Biochemist: At the site on our target, a DUF29 domain-containing protein from Gloeothece, a helical arginine is held by both the backbone and an acidic side chain of an 84-residue minibinder.

The target sequence is: MQTYDGDFYQWTVEQAQALRQRDLDSLDWDNLIEEIESLGKSDYARVSSKVMRIIQHKLKIDYVAIPECIKHWQHEIKVWQKDIKRQISPSMIRKLLVDLDELFLDAKDLVLDEYDVELPQECPYSLDELVSSEKR

The starting binder is: DEDLLERLLRLMRRASGGISRREEEDFEEVKARYREFLRSGSEAAFNRFMRRLRDFMRAYDLEDIWERIRGFSPDELSEYLRRQ

This is the structural model for those sequences.
Amino acid sequence: MQTYDGDFYQWTVEQAQALRQRDLDSLDWDNLIEEIESLGKSDYARVSSKVMRIIQHKLKIDYVAIPECIKHWQHEIKVWQKDIKRQISPSMIRKLLVDLDELFLDAKDLVLDEYDVELPQECPYSLDELVSSEKR
Amino acid sequence: DEDLLERLLRLMRRASGGISRREEEDFEEVKARYREFLRSGSEAAFNRFMRRLRDFMRAYDLEDIWERIRGFSPDELSEYLRRQ
């Protein structure tokens, strides 16, 4: 059996075969767990980072409000919302609700790094309006 | 040296308009794998670093950069980043 570090592709082939055969003694448990957790973490990070970027851009539209930038910022939000709609799941929504305050603080830090403005102390946006395009 | 990691961060900051605290925290695992490569010089350590970099770039919407650098040797990666 190929080592995880030596030939990763062959390692995936052999581990998948061991799983099909339920050959528990051949499973590389530690590396399998690491790879599965990495997939889930990456899947969530893809969505949560876009939520953070949407917050960042809504803050720029609402509080920095540079007229020649507003259409561009709105467009980026729409692109990210479209991507989120394809990727988000119910369990991710629950986790995003838990993380919302931290995502807001991350977005706020990025805006303050670029602009000298006053921003709210708490997130002024609901998760619902962040993850879906407005139907208003 | 650590210079590669700083060039990589700079490139990613330019591409994304900034790196959040959460993104920097997630990048620490990538840095750790590169430091292990620097200590050992082994191909296996470099391969592990590149796999963690791939995972990070796919998660944070940097796949265009990843497709450019996938398959690079350590020297090719260093030279590419130096030119960026």

How does the binder sit?

Structural biologist: That arginine is the target's Arg53. It hydrogen-bonds to the backbone of binder loop residues Ser16 and Gly18 and pairs with Glu23 in helix 2. The binder's helix 3 runs from the target's Tyr4 and Phe8 to its Ser49. All the structures and shifts in binding here are predictions, not measurements.

Biochemist: The first trial changes the binder's arginine 22 to glutamine and arginine 58 to tyrosine. Is affinity likely to rise or fall?

Structural biologist: Likely neither; predicted affinity holds, so we keep the start. In helix 2, Gln22 trades salt bridges with the target's Asp99 and Glu102 for hydrogen bonds involving its Ser48 and Asp106, which may compensate. In helix 3, Tyr58 only grazes the target's Arg46, replacing a backbone hydrogen bond.

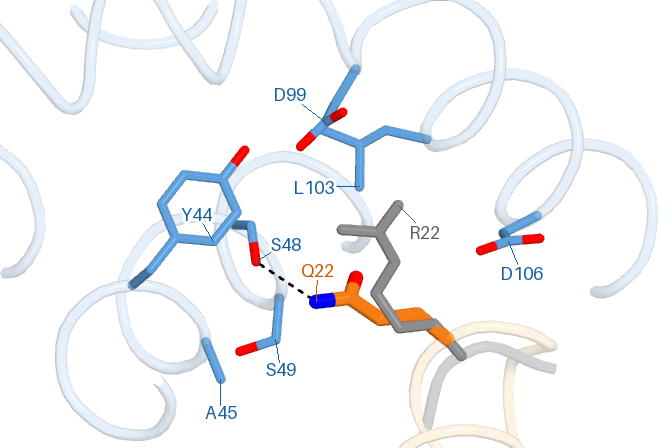
Arginine 22 to glutamine near the target's Ser48, Asp99 and Asp106, with the old side chain gray, the new one orange and target residues blue. Each close-up shows one of several predicted models, with close polar atoms joined by dashes; some don't hold up in repeat predictions, and the text doesn't count them.

Biochemist: Do arginine 21 to proline, aspartate 26 to glutamate and arginine 51 to lysine improve on the running best?

Structural biologist: No, predicted affinity is far poorer. Arg21 paired with the target's Asp109, Arg51 engaged its Asp5 and Phe8, and Asp26 had no stable partner. The variant cannot be placed reliably. Proline may disturb helix 2, but the changes are confounded.

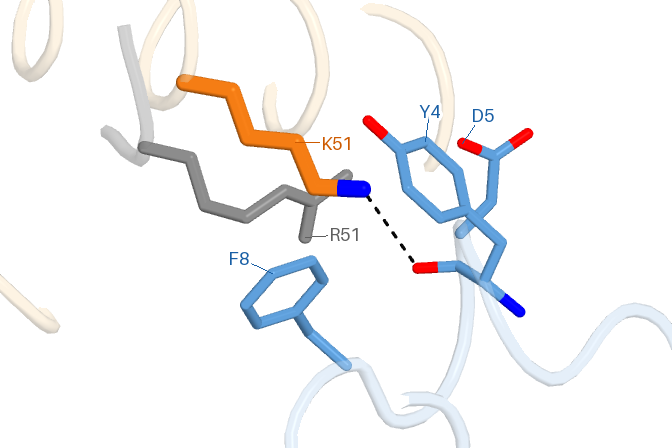
Arginine 51 to lysine beside the target's Tyr4, Asp5 and Phe8.

Biochemist: Would arginine 21 to isoleucine with tyrosine 60 to phenylalanine make the binder better?

Structural biologist: Probably not; it looks worse, and its position is uncertain. Isoleucine cannot form the salt bridge to the target's Asp109, and phenylalanine removes the hydroxyl from a ring resting on the target's Ala45 and Ser49. Either could matter.

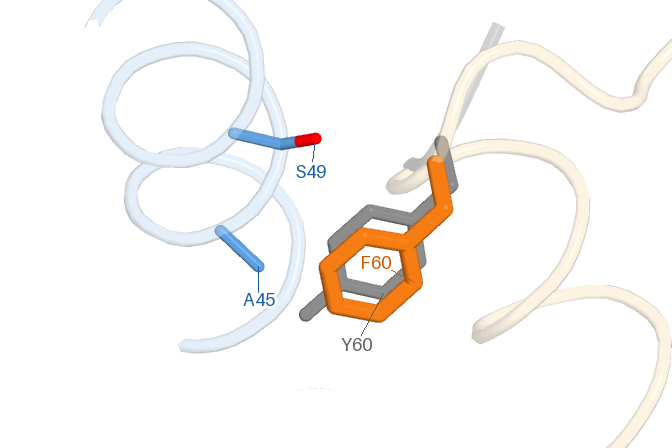
Tyrosine 60 to phenylalanine beside the target's Ala45 and Ser49.

Biochemist: After arginine 22 to tyrosine, glutamate 23 to valine and arginine 48 to isoleucine, does it bind more or less avidly?

Structural biologist: Much less avidly, the prediction says, with no dependable complex. The old side chains paired with the target's Asp99 and Glu102, its Arg53, and its Asp5 and Glu34, respectively. Neutralizing them all at once may cost too much.

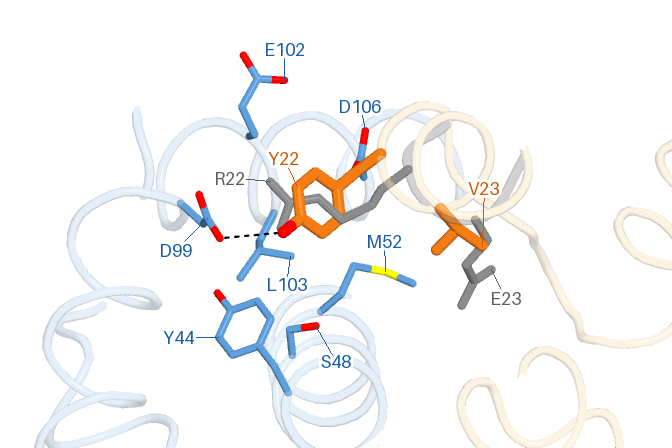
Arginine 22 to tyrosine and glutamate 23 to valine near the target's Met52, Asp99 and Glu102.

Biochemist: How do you assess aspartate 26 to phenylalanine with alanine 59 to leucine?

Structural biologist: Likely to lose affinity. Ala59, in helix 3, sits against the target's Ser42, where leucine might be crowded, while Asp26 had no lasting contact. The new arrangement is too uncertain to separate them.

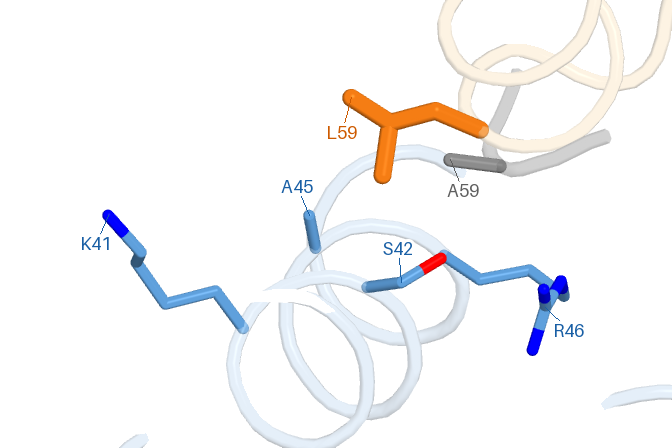
Alanine 59 to leucine near the target's Ser42, Ala45 and Arg46.

Biochemist: Does glutamate 23 to tyrosine with alanine 44 to tyrosine give better affinity?

Structural biologist: No, far poorer computed affinity. Glu23 loses the charge that paired with the target's Arg53, and a large ring replaces a methyl group lying against the target's Asp5. Crowding is plausible, but there is no trustworthy structure to check.

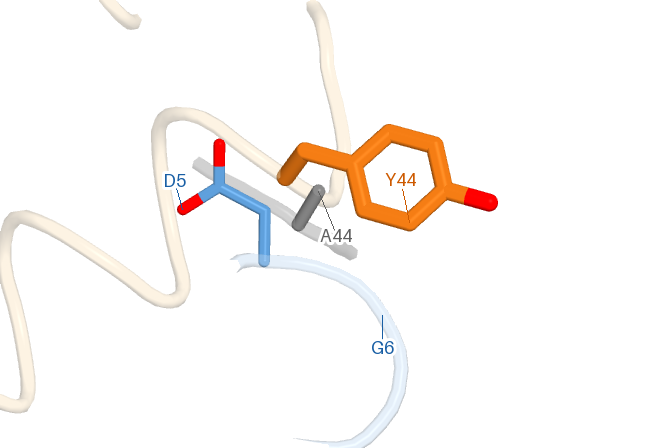
Alanine 44 to tyrosine beside the target's Asp5 and Gly6.

Biochemist: Would aspartate 26 to phenylalanine help on its own?

Structural biologist: Probably not; it looks unchanged, so it isn't kept. The ring finds the target's Lys41 and Ala45, and the binder's Glu23 adds a hydrogen bond to the target's Ser49, without evident benefit. That points to Leu59 as the problem in the earlier pair.

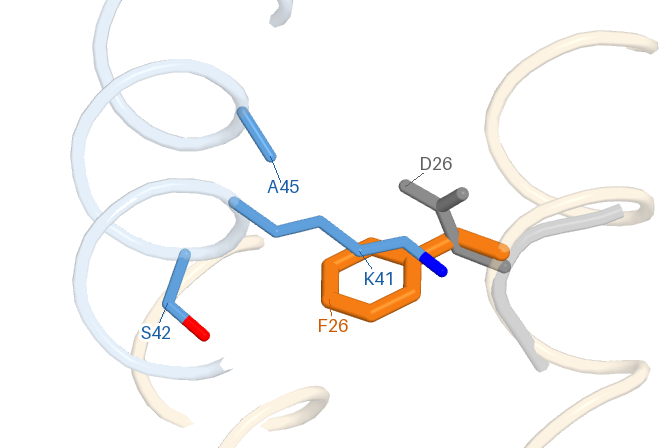
Aspartate 26 to phenylalanine beside the target's Lys41, Ser42 and Ala45.

Biochemist: What happens to binding after arginine 21 to glutamate, arginine 51 to serine and arginine 54 to methionine?

Structural biologist: It seems far weaker in the prediction, and the placement is unreliable. Glu21 could repel the target's Asp109, and serine lacks the charge and reach Arg51 offered the target's Asp5 and Phe8. Arg54 only brushed that ring.

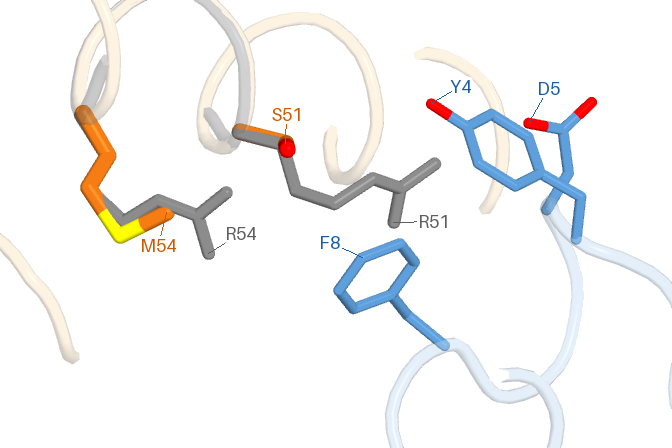
Arginine 51 to serine and arginine 54 to methionine, laid onto the earlier design's pose near the target's Tyr4, Asp5 and Phe8.

Biochemist: Is arginine 51 to valine alone likely to gain or lose affinity?

Structural biologist: Likely to lose it, and this time the change is isolated. No convincing complex emerges, but I infer that short, neutral valine cannot replace a side chain that both lies on the target's Phe8 and pairs with its Asp5.

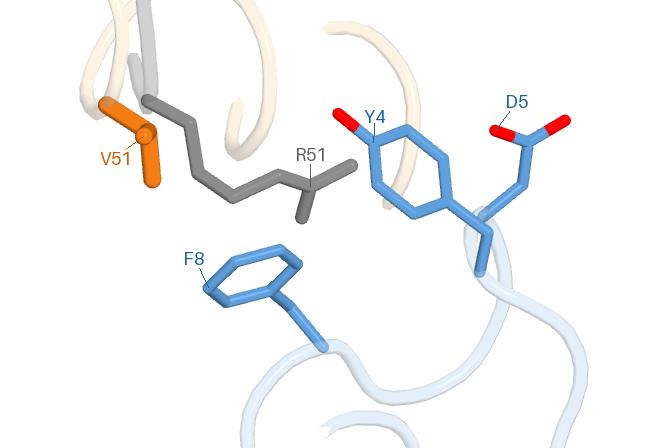
Arginine 51 to valine beside the target's Tyr4, Asp5 and Phe8.

Biochemist: Does isoleucine 19 to leucine beat the running best?

Structural biologist: No, predicted affinity is about equal, and Ile19 stays. Either loop side chain only skims the target's Arg53 and Leu110, so reshaping it probably matters little. The binder's Glu23 again picks up the target's Ser49.

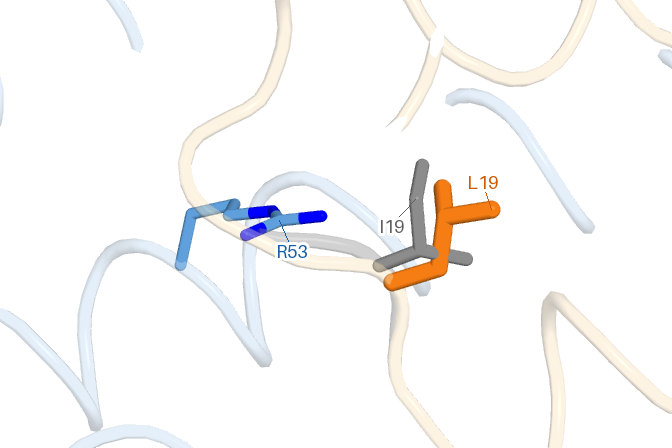
Isoleucine 19 to leucine beside the target's Arg53.

Biochemist: Would glycine 18 to tryptophan, arginine 22 to histidine and asparagine 47 to glutamate be an improvement?

Structural biologist: Probably not; it looks worse, with no clear binding position. Tryptophan may distort the loop where Gly18 meets the target's Arg53. Histidine, mostly neutral, is a poor salt-bridge partner for the target's Asp99 and Glu102, and Glu47 puts an acid where asparagine grazed the target's Asp5. None is isolated.

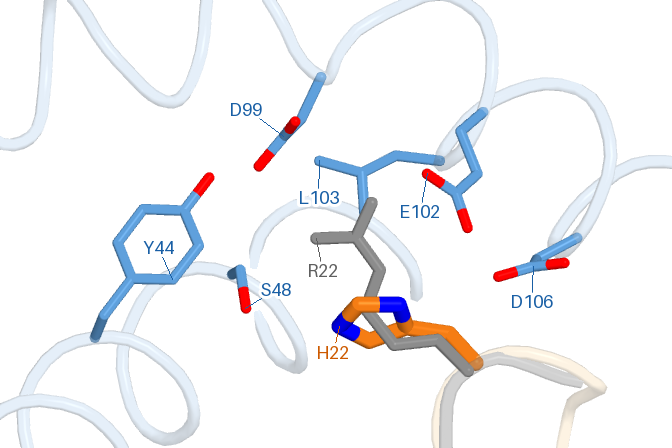
Arginine 22 to histidine near the target's Asp99, Glu102 and Asp106.

Biochemist: After glycine 18 to glutamate, arginine 51 to isoleucine and arginine 54 to tryptophan, is binding more or less avid?

Structural biologist: Far less avid, by prediction, and the geometry is unresolved. Losing Arg51 fits the valine result, though the loop glycine at the target's Arg53 goes too, and tryptophan adds bulk near its Phe8.

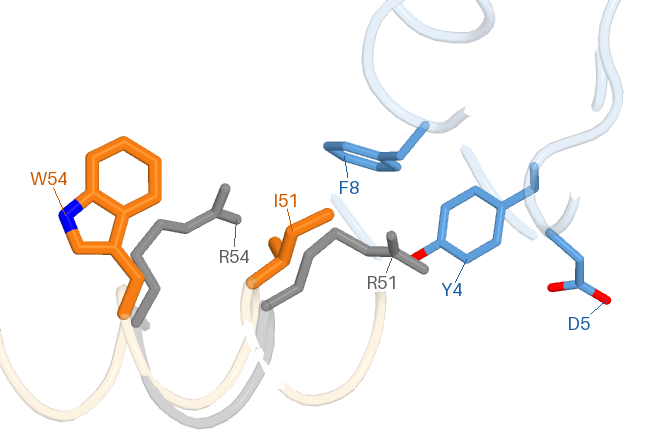
Arginine 51 to isoleucine and arginine 54 to tryptophan near the target's Tyr4, Asp5 and Phe8.

Biochemist: What is your assessment of alanine 59 to valine?

Structural biologist: Likely to gain affinity, and it becomes the running best. Alanine touched the target's Ser42; valine also reaches its Ala45 and Arg46. It seems to fill a shallow space that leucine may overfill. The binder's Asp55 also loses a hydrogen bond to the target's Ser38 and an unfavorable approach to its Glu35.

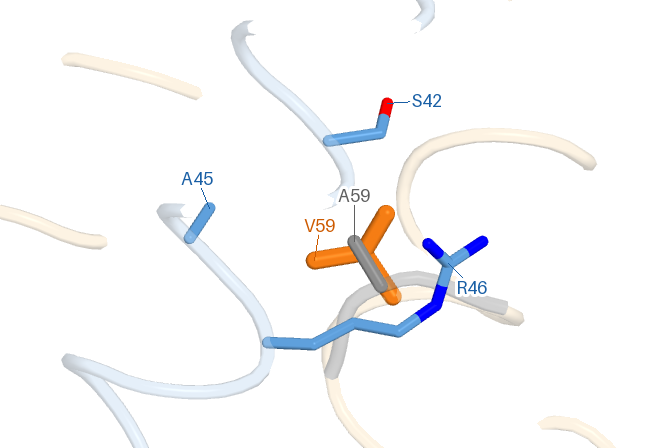
Alanine 59 to valine beside the target's Ser42, Ala45 and Arg46.

Biochemist: With Val59 in place, do serine 20 to methionine and arginine 52 to valine raise affinity?

Structural biologist: No, modelled affinity is much poorer, and no placement is credible. Methionine may crowd the loop where Ser20 met the target's Asp106. Valine cannot reproduce the hydrogen bond from Arg52 to the target's Tyr4, or its salt bridges with Glu34 and Glu35.

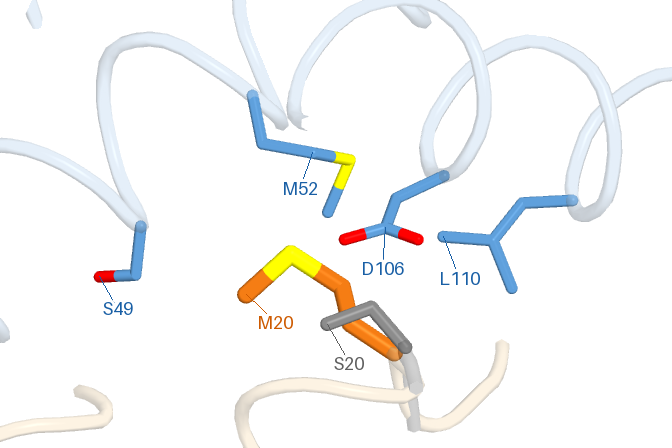
Serine 20 to methionine near the target's Met52, Asp106 and Leu110.

Biochemist: Would arginine 58 to tyrosine alone make it better?

Structural biologist: Probably not; it looks unchanged, so arginine stays. In the running best, Arg58 hardly reaches the target's Arg46, and tyrosine finds no steady partner. The position appears peripheral.

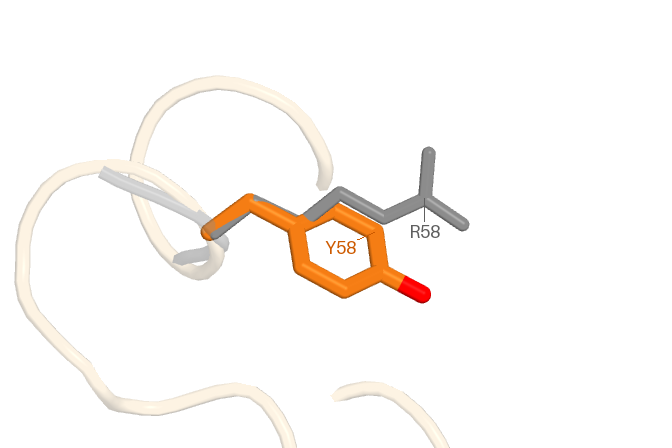
Arginine 58 to tyrosine, with no target residue close enough to be drawn.

Biochemist: After glycine 17 to aspartate and glutamate 23 to methionine, does it bind more or less avidly?

Structural biologist: More avidly, the prediction suggests, and both join the running best. Gly17 only grazed the target's Arg53 and Gln56. Asp17 makes backbone hydrogen bonds with both and rests on its His57, despite sitting near its acidic Glu76. Met23 gives up the bonds to the target's Ser49 and Arg53, so that salt bridge is dispensable here. The binder's Asn47 also gains a hydrogen bond to the backbone of the target's Asp5. Better loop anchoring may explain the gain, but neither change is tested alone.

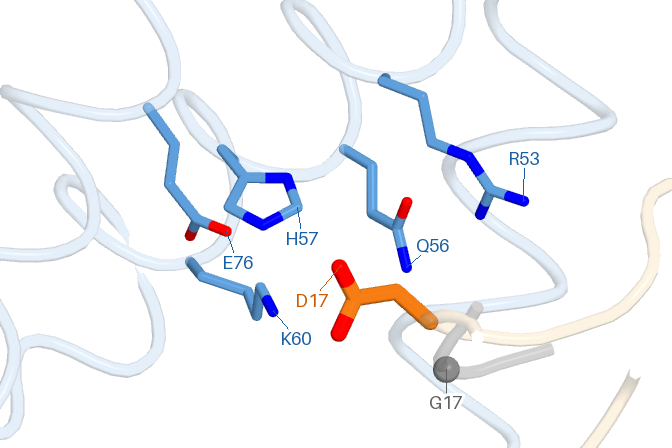
Glycine 17 to aspartate near the target's Arg53, Gln56, His57 and Glu76.

Biochemist: Are glutamate 29 to proline, arginine 48 to methionine and arginine 52 to tyrosine likely to gain or lose affinity?

Structural biologist: Likely to gain, and all are carried forward. Met48 drops the salt bridges to the target's Asp5 and Glu34 but lies against its Phe8 as well as Tyr4; flexible, nonpolar methionine suits aromatic rings. Tyr52 keeps the hydrogen bond to the target's Tyr4 without the salt bridges. Position 29 has no steady contact either way.

The binder's Arg33 now pairs with the target's Asp5, and Arg51 with its Glu35, while binder Ser16 regains its bond to Arg53. Binder residues Asp17, Arg21 and Ala44 let go of the target's His57, Asp109 and Asp5, respectively. Credit belongs to the set.

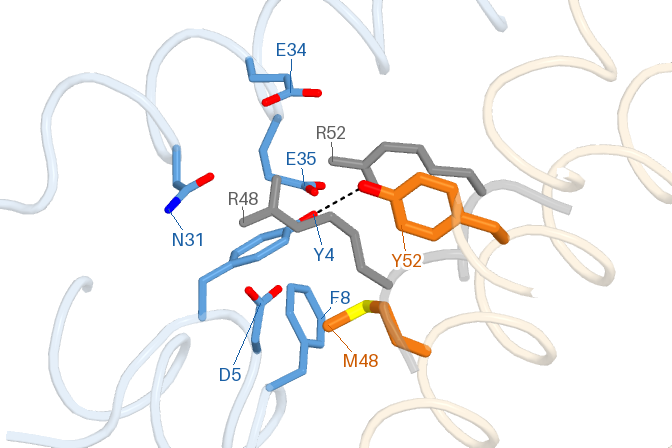
Arginine 48 to methionine and arginine 52 to tyrosine near the target's Tyr4, Phe8, Glu34 and Glu35.

Biochemist: Do arginine 22 to alanine, tyrosine 52 to alanine and aspartate 61 to phenylalanine improve on that?

Structural biologist: No, expected affinity is far poorer, with no reliable complex. Arg22 engaged the target's Asp99, Glu102 and Leu103, Tyr52 its Tyr4, and the loop residue Asp61 its Lys50. The replacements can make none of those polar bonds, though which loss dominates is unclear.

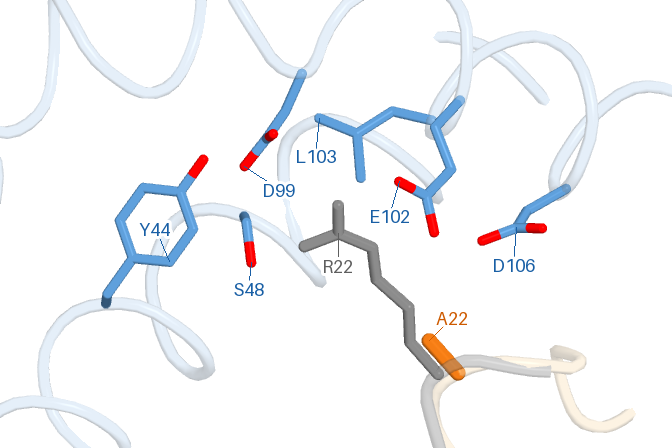
Arginine 22 to alanine, laid onto the earlier design's pose near the target's Asp99, Glu102 and Leu103.

Biochemist: Which design is best overall?

Structural biologist: The one with Asp17, Met23, Pro29, Met48, Tyr52 and Val59. It is predicted to bind far better than the start, with a confidently modelled interface.

Its sequence is: DEDLLERLLRLMRRASDGISRRMEEDFEPVKARYREFLRSGSEAAFNMFMRYLRDFMRVYDLEDIWERIRGFSPDELSEYLRRQ

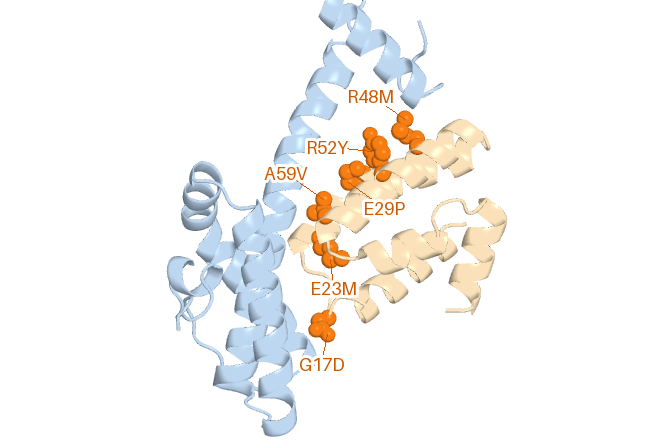
The whole final complex, with the target pale blue, the binder pale orange and side chains that differ from the start as orange spheres.

Biochemist: So what does this target want from a binder?

Structural biologist: The predictions favor a loop at positions 16 to 18 that hydrogen-bonds through backbone to the target's Arg53 and Gln56. They favor Met48, Arg51 and Tyr52 around its Tyr4 and Phe8, and compact Val59 with aromatic Tyr60 along its helix from Ser42 to Ser49. The binder's Arg22, Arg33 and Arg51 meet target acids, and Asp61 meets the target's Lys50, although not every salt bridge seems necessary.

They argue against valine at 51 and probably leucine at 59. Replacing Gly18 or stripping several polar contacts at once looks risky, though that evidence comes only from combined changes. The substitutions tried alone at 19, 26 and 58 offer no predicted gain.